Designing a minibinder against a fungal lipocalin-like protein

The target is a lipocalin/cytosolic fatty-acid binding domain-containing protein from Sordariomycetes, possibly represented here by a single domain. Its site combines beta strands with neighboring loops and presents a mixture of aromatic, aliphatic and polar side chains.

Target sequence: MKFSQLLLGLGATAATHQAHADVAPALWDGKCFYPQADACFKLETYLGRWYQLAGTLAPFTAGCKCISARYDINDDGSLYVNNTCQRGDKQTFIEGNAVPADAAYGKVGVLRVKFPVQPSLPCDGPNYVVQKYTGDIAIVQSANFSNLFILSRKQHLEEKSLDAWIDHAVKLGTPRERIVKTDQSDCKNDF

The starting design is a helical minibinder of 64 residues: MSEEELEEELFEILKKYFSPEQLEELRKIKEKGGLDALFSRLDFLSKYHPFDPDDFADFFRKFR

Computed backbone of the complex, before any changes:
Amino acid sequence: MKFSQLLLGLGATAATHQAHADVAPALWDGKCFYPQADACFKLETYLGRWYQLAGTLAPFTAGCKCISARYDINDDGSLYVNNTCQRGDKQTFIEGNAVPADAAYGKVGVLRVKFPVQPSLPCDGPNYVVQKYTGDIAIVQSANFSNLFILSRKQHLEEKSLDAWIDHAVKLGTPRERIVKTDQSDCKNDF
Amino acid sequence: MSEEELEEELFEILKKYFSPEQLEELRKIKEKGGLDALFSRLDFLSKYHPFDPDDFADFFRKFR
């Protein structure tokens, strides 16, 4: 029966050999390089709140703690994006939206995120690529591997677990010296 | 250096990244919520468009 053979032949082989993709492949479109998205990404399981546990250092990142993101579906089908952080005792946030990038960049997990006031995007493809997705952890990378952040459903992970995810992000192409842990201590708001 | 002088130095750097209309919107954000609000906005944006750290090095040395 075709049903039984399909279940036996497909399930065991594909999952174990995804480890060969631990090399960080990139797509060149004539202008920018793009990371490859994790084929296991499922948008419906991505909605809701995610806590940033680590990310690349940027000029304005200092002073921002308790960083999180919330994703929901807008009425027009685009992705609602709300990024928050705590600066001092105040919660601050920005709202934006995202749409899928062109399918040439990937079938899933490749988005163009936009906010009301932002620099011109230097690349034509996605600025948001989910390089690794477990349902509980997401490693998100930008074009040219310029910015990365590690998101978790849990606000706190054991230090060894977070270190292992940072190691994985390094294997995927982000220089270790650029990755810093996000302060999730003593957050004023519970979401 | 005064806060006004720091703001103008920052906005000279930001001209590299933003249009005149966008710079005006960023000034409104600073006017409404201070440098903290402006820095939070720029931090959120930096996740999707990397700012060159070398452009800001001298500025951040002066700013505490």

Every structure and outcome here comes from computation, so the verdicts reflect predicted interfaces and not measured affinities. Each candidate is made from, and compared with, the best design so far, called the reference.

How does the starting design respond to Tyr17Arg, Asp43Trp, Leu45Ile and Phe56Met together?

Prediction: The candidate is a poorer predicted binder. In helix 3, Trp43 reaches target Cys64, Ile67 and Cys85 but gives up the aspartate's hydrogen bonds to target Thr61. Binder Leu45 rests against target Phe115, Val117, Gln118 and Pro119, whereas isoleucine retains only Pro119. Binder Arg17 adds hydrogen bonds with target Ser120, and Met56 keeps the same partners as before. The helix 3 losses may outweigh the gains, and the starting design remains the reference.

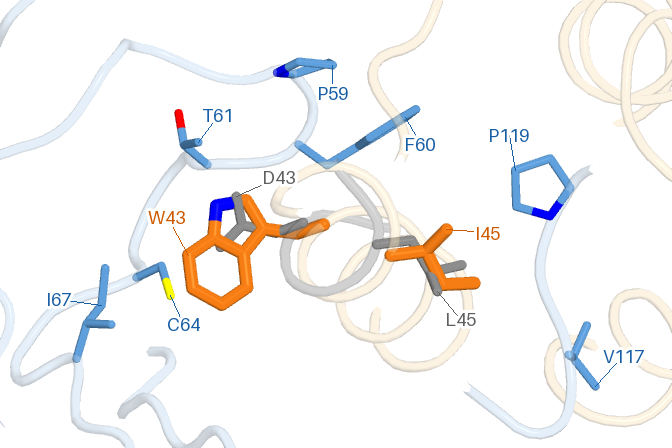
Asp43Trp and Leu45Ile near target Phe60, Thr61 and Pro119, with old side chains gray, new ones orange and target residues blue. Only one of the repeated predictions is pictured each time, with dashes for its possible hydrogen bonds; the text follows the consensus of the predictions, so the two can differ.

What does Lys47Gln, in helix 3, do on its own?

Prediction: It makes a poorer predicted binder. Glutamine still lies against target Phe149, but the lysine's hydrogen bond to target Gln52 disappears, perhaps because the shorter side chain cannot reach. A new salt bridge between binder Asp43 and target Arg87 does not make up the difference.

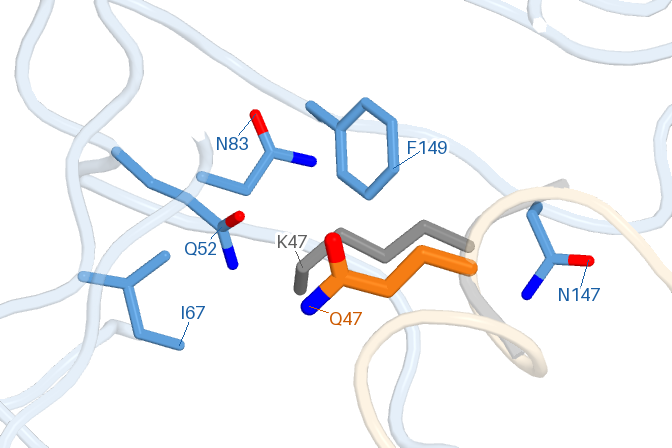
Lys47Gln beside target Gln52 and Phe149.

What follows from Leu26Phe in helix 2, with Asp36Glu and Ser40Gln in helix 3?

Prediction: This is a far poorer predicted binder, with no reliable placement on the target. In the reference, Leu26 touches target Val117, Asp36 lies against target Arg87, and Ser40 hydrogen-bonds to that arginine. Each replacement is larger, so crowding is plausible, although no single substitution can be blamed.

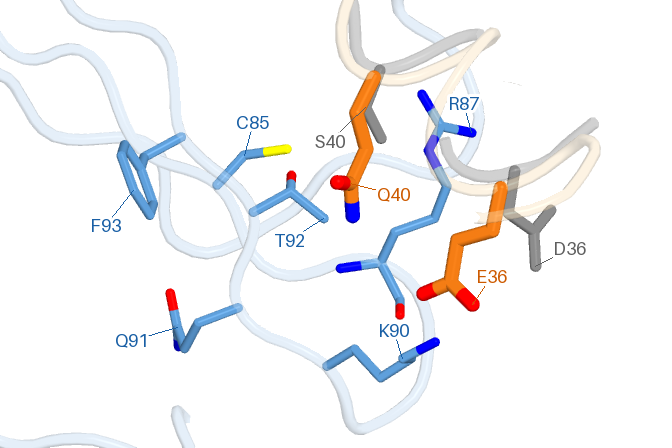
Ser40Gln and Asp36Glu, overlaid on the reference pose near target Arg87, Lys90 and Thr92.

How does a candidate with Tyr48Phe, Pro50Asp, Phe51Leu and Phe56Met compare?

Prediction: It comes out a poorer predicted binder, and its binding geometry is uncertain. Binder Tyr48 ordinarily sits among target Val113, Phe115, Tyr128 and Phe149 and hydrogen-bonds to Asn83. In the following binder loop, Pro50 meets target Ser146 and Phe51 spans target Phe60 and Pro119, while Phe56 in helix 4 covers target Pro59 and Phe60. Losing the hydroxyl, the proline's rigidity or the aromatic rings could each contribute.

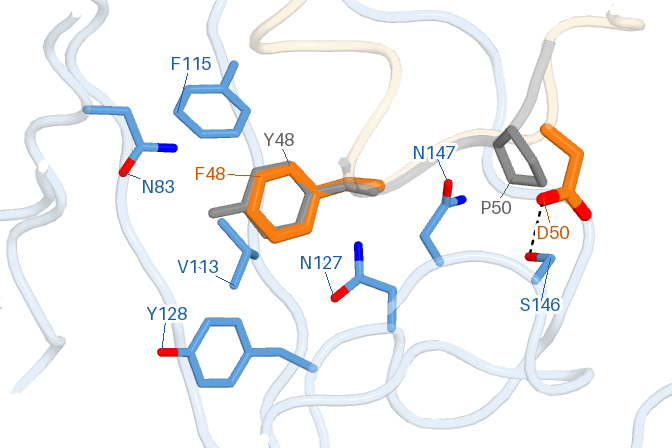
Tyr48Phe and Pro50Asp with target Asn83, Phe115, Tyr128 and Ser146.

Suppose the substitutions are Phe39Tyr, Leu42Glu, Tyr48His and Pro53Asp. What happens?

Prediction: A far poorer predicted binder results, without a dependable model of the complex. Binder Phe39 and Leu42 both contact target Phe60 in the reference, and Pro53 grazes target Pro59. Burying a charge against a phenyl ring is costly, and histidine offers less nonpolar surface than tyrosine, so the added polarity is a likely cause.

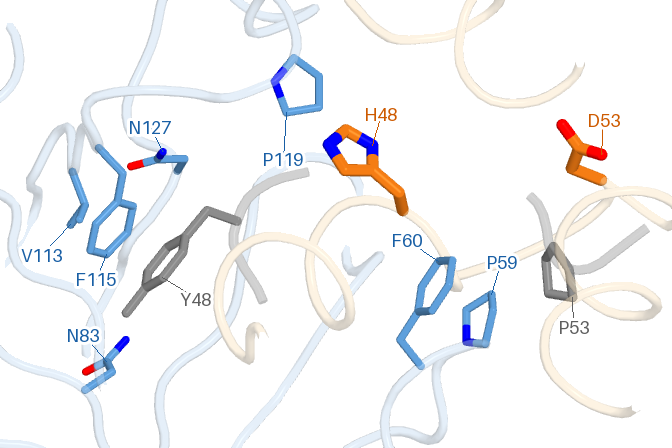
Tyr48His and Pro53Asp on the reference pose, with target Pro59, Asn83 and Phe115.

What is the effect of Tyr17Ala, Leu26Gln, Phe44Tyr and His49Phe?

Prediction: The candidate is a much poorer predicted binder and cannot be positioned with confidence. Binder Phe44 normally lies across the target strands at Asn83 to Cys85 and Thr92 to Ile94, where an extra hydroxyl may not fit. Leu26Gln makes a partner of target Val117 polar, and the other substitutions alter neighbors of target Pro119. Their separate effects are unresolved.

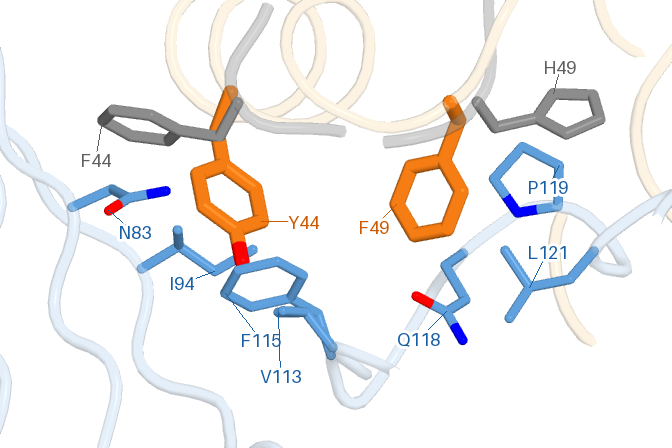
Phe44Tyr and His49Phe, superimposed on the reference pose near target Asn83, Ile94 and Pro119.

How does the single helix 3 substitution Leu45Lys fare?

Prediction: It gives a far poorer predicted binder. The leucine nestles against target Phe115, Val117, Gln118 and Pro119, while the lysine version finds no convincing pose. This largely nonpolar patch probably cannot repay the cost of stripping water from a charged amine.

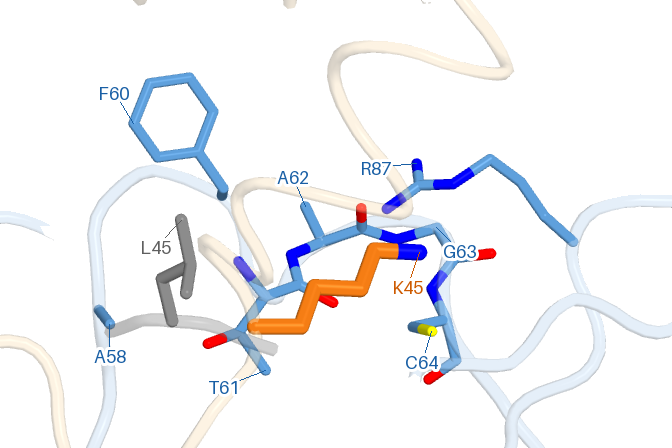
Leu45Lys on the reference pose, drawn with target Phe60, Thr61 and Arg87.

What comes of combining Leu10Ala, Asp36His and Phe56Val?

Prediction: The combination is a far poorer predicted binder, and its contacts cannot be assigned reliably. Binder Leu10 in helix 1 and Phe56 in helix 4 both touch target Phe60 in the reference, so shrinking them may leave that ring poorly covered. Asp36His also removes a negative charge beside target Arg87.

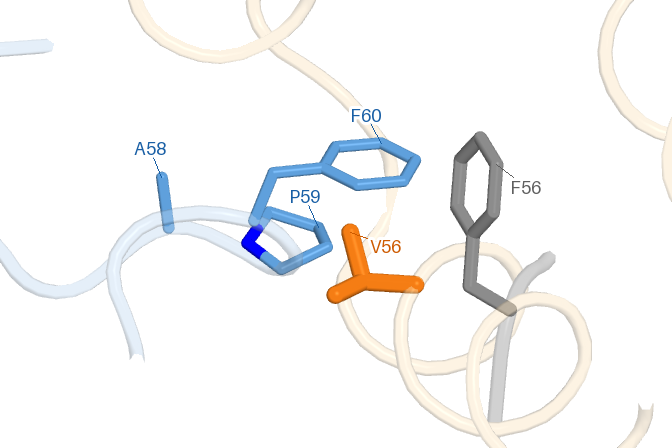
Phe56Val laid over the reference pose beside target Ala58, Pro59 and Phe60.

Where do Tyr17Asn, Phe18Asp and Asp36Ser leave the design?

Prediction: They leave it a far poorer predicted binder, with no trustworthy arrangement of the two chains. Binder Phe18, in the loop after helix 1, normally covers target Val117, Gln118 and Pro119, a surface that probably suits a ring better than a carboxylate. Losing the tyrosine near target Pro119 or the acid near target Arg87 may also matter.

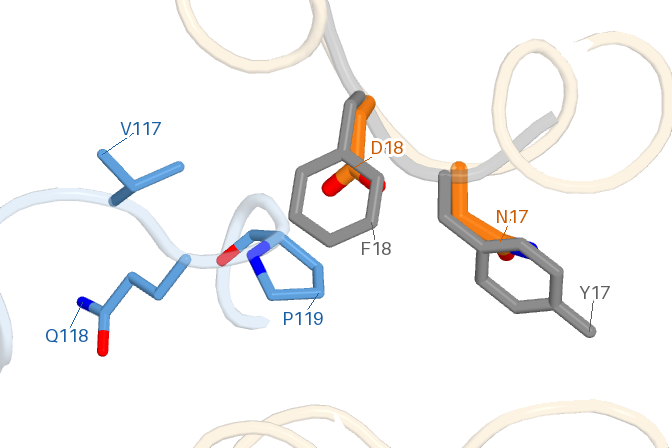
Phe18Asp and Tyr17Asn on the reference pose beside target Val117, Gln118 and Pro119.

And what does Phe56Val do alone?

Prediction: It yields a poorer predicted binder, again with an uncertain pose. Valine presumably cannot cover target Pro59 and Phe60 as the aromatic ring does. The decline is smaller than when Leu10Ala and Asp36His accompany it, suggesting that one or both add to the harm. The starting design is still the reference.

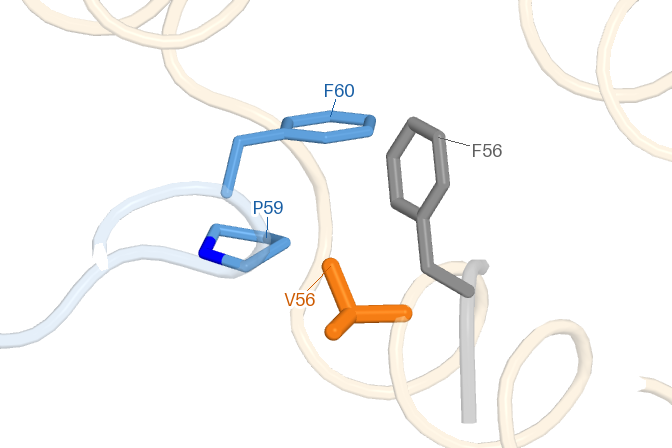
Phe56Val overlaid on the reference pose with target Pro59 and Phe60.

What happens with His49Gly, in the loop just after helix 3?

Prediction: The candidate is a far better predicted binder. Histidine rests on target Pro119, whereas glycine only brushes target Pro122, Ser146 and Asn147. Elsewhere, binder Ser40 and Asp43 settle against target Arg87, the aspartate forming a salt bridge, while binder Arg41, Leu45 and Ser46 lose contacts. These exchanges do not clearly explain so large a gain. Glycine permits backbone angles that other residues disfavor, and may let the helix end with less strain. This candidate becomes the reference.

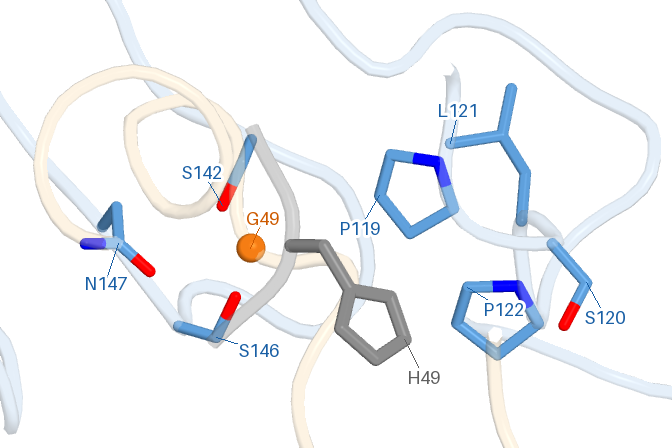
His49Gly near target Pro119, Pro122, Ser146 and Asn147.

How do Asp43Met, Pro50Tyr and Phe60Asp affect this reference?

Prediction: Together they make a better predicted binder. Binder Met43 gives up the polar bonds to target Thr61 and Arg87, but stays against target Phe60 and Thr61 and reaches the nonpolar Cys64 and Cys85. Where binder Pro50 meets only target Pro119, tyrosine also contacts Phe115, Gln118, Ser120 and Leu121, hydrogen-bonding to Gln118 and the Val113 backbone. In helix 4, binder Asp60 keeps target Pro59 and trades packing against target Phe60 for a hydrogen bond to its backbone. Binder Asp36 also gains a salt bridge with target Lys90. The tyrosine's broad reach is suggestive, but the credit belongs to the set, and all three substitutions carry forward.

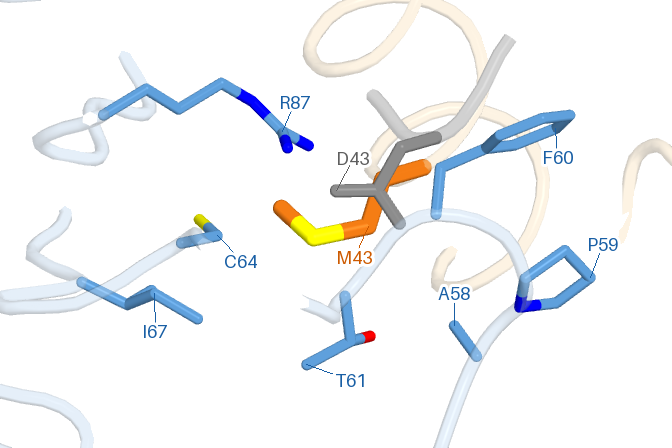
Asp43Met with target Phe60, Thr61, Cys64 and Arg87.

What results from Ala37Gln, Arg41Tyr, Tyr48Phe and Phe63Ile?

Prediction: A better predicted binder emerges. In helix 3, Ala37 scarcely reaches target Thr92, while the longer glutamine lies against target Phe93 and hydrogen-bonds to its backbone. Binder Tyr41 keeps the arginine's contact with target Ile94, adds Val117, and bonds to the backbone of Val117 instead of Pro116. Binder Phe48 loses the hydrogen bond to target Asn83 but occupies the same pocket, so the hydroxyl appears dispensable here. Ile63 in helix 4 touches target Phe60, where its predecessor has no steady partner. The contributions cannot be separated, and all four substitutions enter the reference.

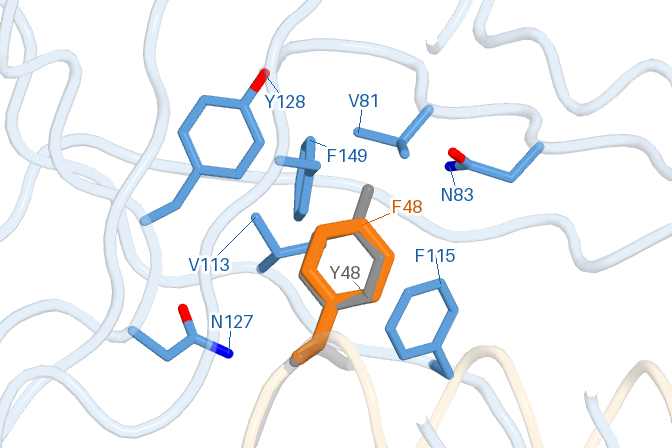
Tyr48Phe among target Asn83, Val113, Phe115, Tyr128 and Phe149.

What does Arg64Gln do at the binder's C terminus?

Prediction: The candidate is a comparable predicted binder. Both side chains touch target Ala62, suggesting that the positive charge matters little there. The reference keeps its arginine.

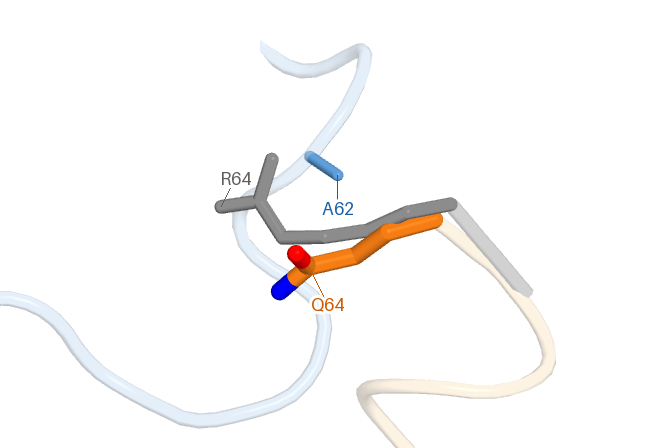
Arg64Gln beside target Ala62.

How do Phe39Leu, Tyr41Gln, Leu45Met and Lys47Arg, all in helix 3, fare?

Prediction: As a predicted binder, this candidate is about level with the reference. Binder Leu39 still meets target Phe60, Met45 retains target Ile94 and Phe115, and Arg47 preserves the hydrogen bond to target Gln52 while adding Phe149. Binder Gln41 leaves target Val117 but bonds to the Phe93 backbone. The mostly conserved chemistry may explain the tolerance, and the reference stands.

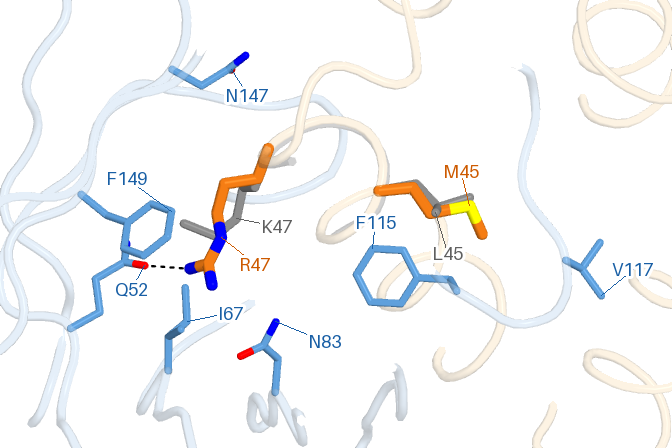
Leu45Met and Lys47Arg with target Gln52, Phe115 and Phe149.

What follows from Tyr17Val, Asp36Tyr and Tyr41Lys?

Prediction: They produce a poorer predicted binder. Binder Val17 still touches target Pro119, but Tyr36 exchanges the aspartate's packing against target Arg87 and Lys90 for a hydrogen bond from its own backbone to Arg87. Binder Lys41 leaves target Val117 for the Phe93 backbone, and binder Gln37 loses its hold on Phe93. Since glutamine at position 41 makes a similar switch in a tolerated candidate, the missing acid beside two basic residues and the lost Gln37 contacts are plausible causes. Nothing carries forward.

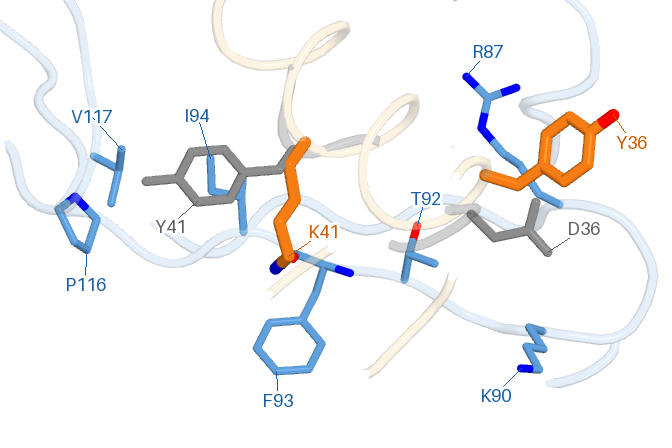
Tyr41Lys and Asp36Tyr near target Arg87, Lys90, Phe93 and Val117.

How does a candidate with Tyr41Gln, Lys47Met and Ala57Glu compare?

Prediction: It is a roughly equivalent predicted binder. Binder Gln41 again trades target Val117 for the Phe93 backbone, and position 57 in helix 4 has no steady target contact either way. Binder Met47 loses the hydrogen bond to target Gln52 but lies against Phe149. That bond therefore seems not to be essential here, perhaps because methionine suits the ring better than the glutamine tried earlier at position 47. The reference is unchanged.

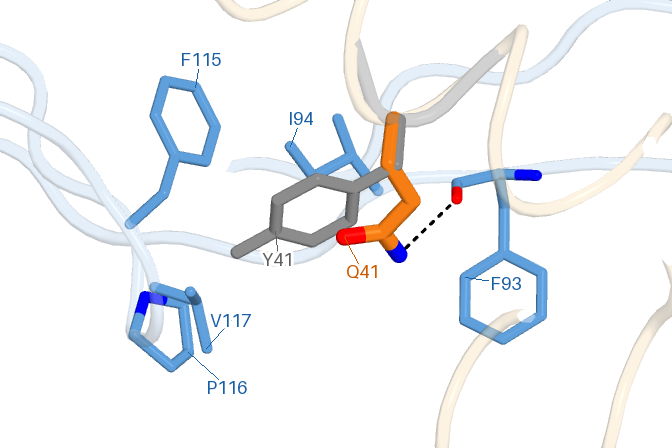
Tyr41Gln beside target Phe93, Ile94 and Val117.

The best design overall carries Ala37Gln, Arg41Tyr, Asp43Met, Tyr48Phe, His49Gly, Pro50Tyr, Phe60Asp and Phe63Ile. It is a far better predicted binder than the start, and its interface is modelled with confidence.

Final sequence: MSEEELEEELFEILKKYFSPEQLEELRKIKEKGGLDQLFSYLMFLSKFGYFDPDDFADFDRKIR

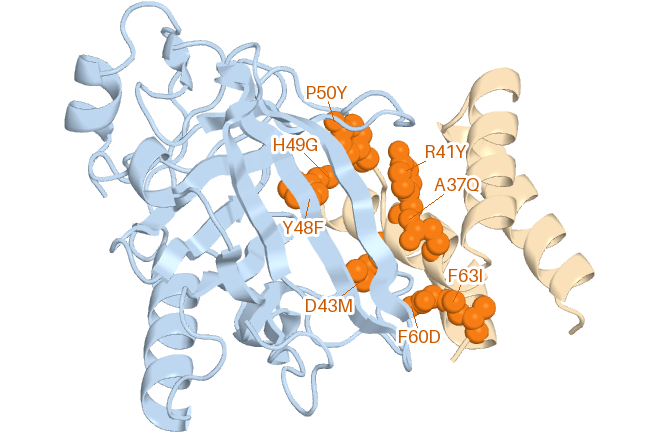
The whole final complex, with the target pale blue, the binder pale orange and side chains that differ from the start as orange spheres.

The predictions favor a binder whose helix 3 presents a nonpolar face to the target: Met43 toward the cysteines, Phe44 across the strands, leucine or methionine at 45, and a phenylalanine or tyrosine ring at 48. Glycine at 49 is the only substitution that improves the prediction on its own. Tyr50, Gln37 and Tyr41 each combine packing with hydrogen bonds to the target backbone, though their support comes from grouped substitutions.

Around this core, the predictions favor covering target Pro59 and Phe60 with large nonpolar side chains such as binder Phe56, and target Val117 to Pro119 with binder Phe18. Binder Asp36 and Ser40 appear to suit the basic edge around target Arg87, while position 47 accepts lysine or, in combinations, arginine or methionine. The clearest things to avoid are lysine at 45, glutamine at 47 and valine at 56. The grouped substitutions also caution against acids at 18 and 42, where the binder meets nonpolar target surface.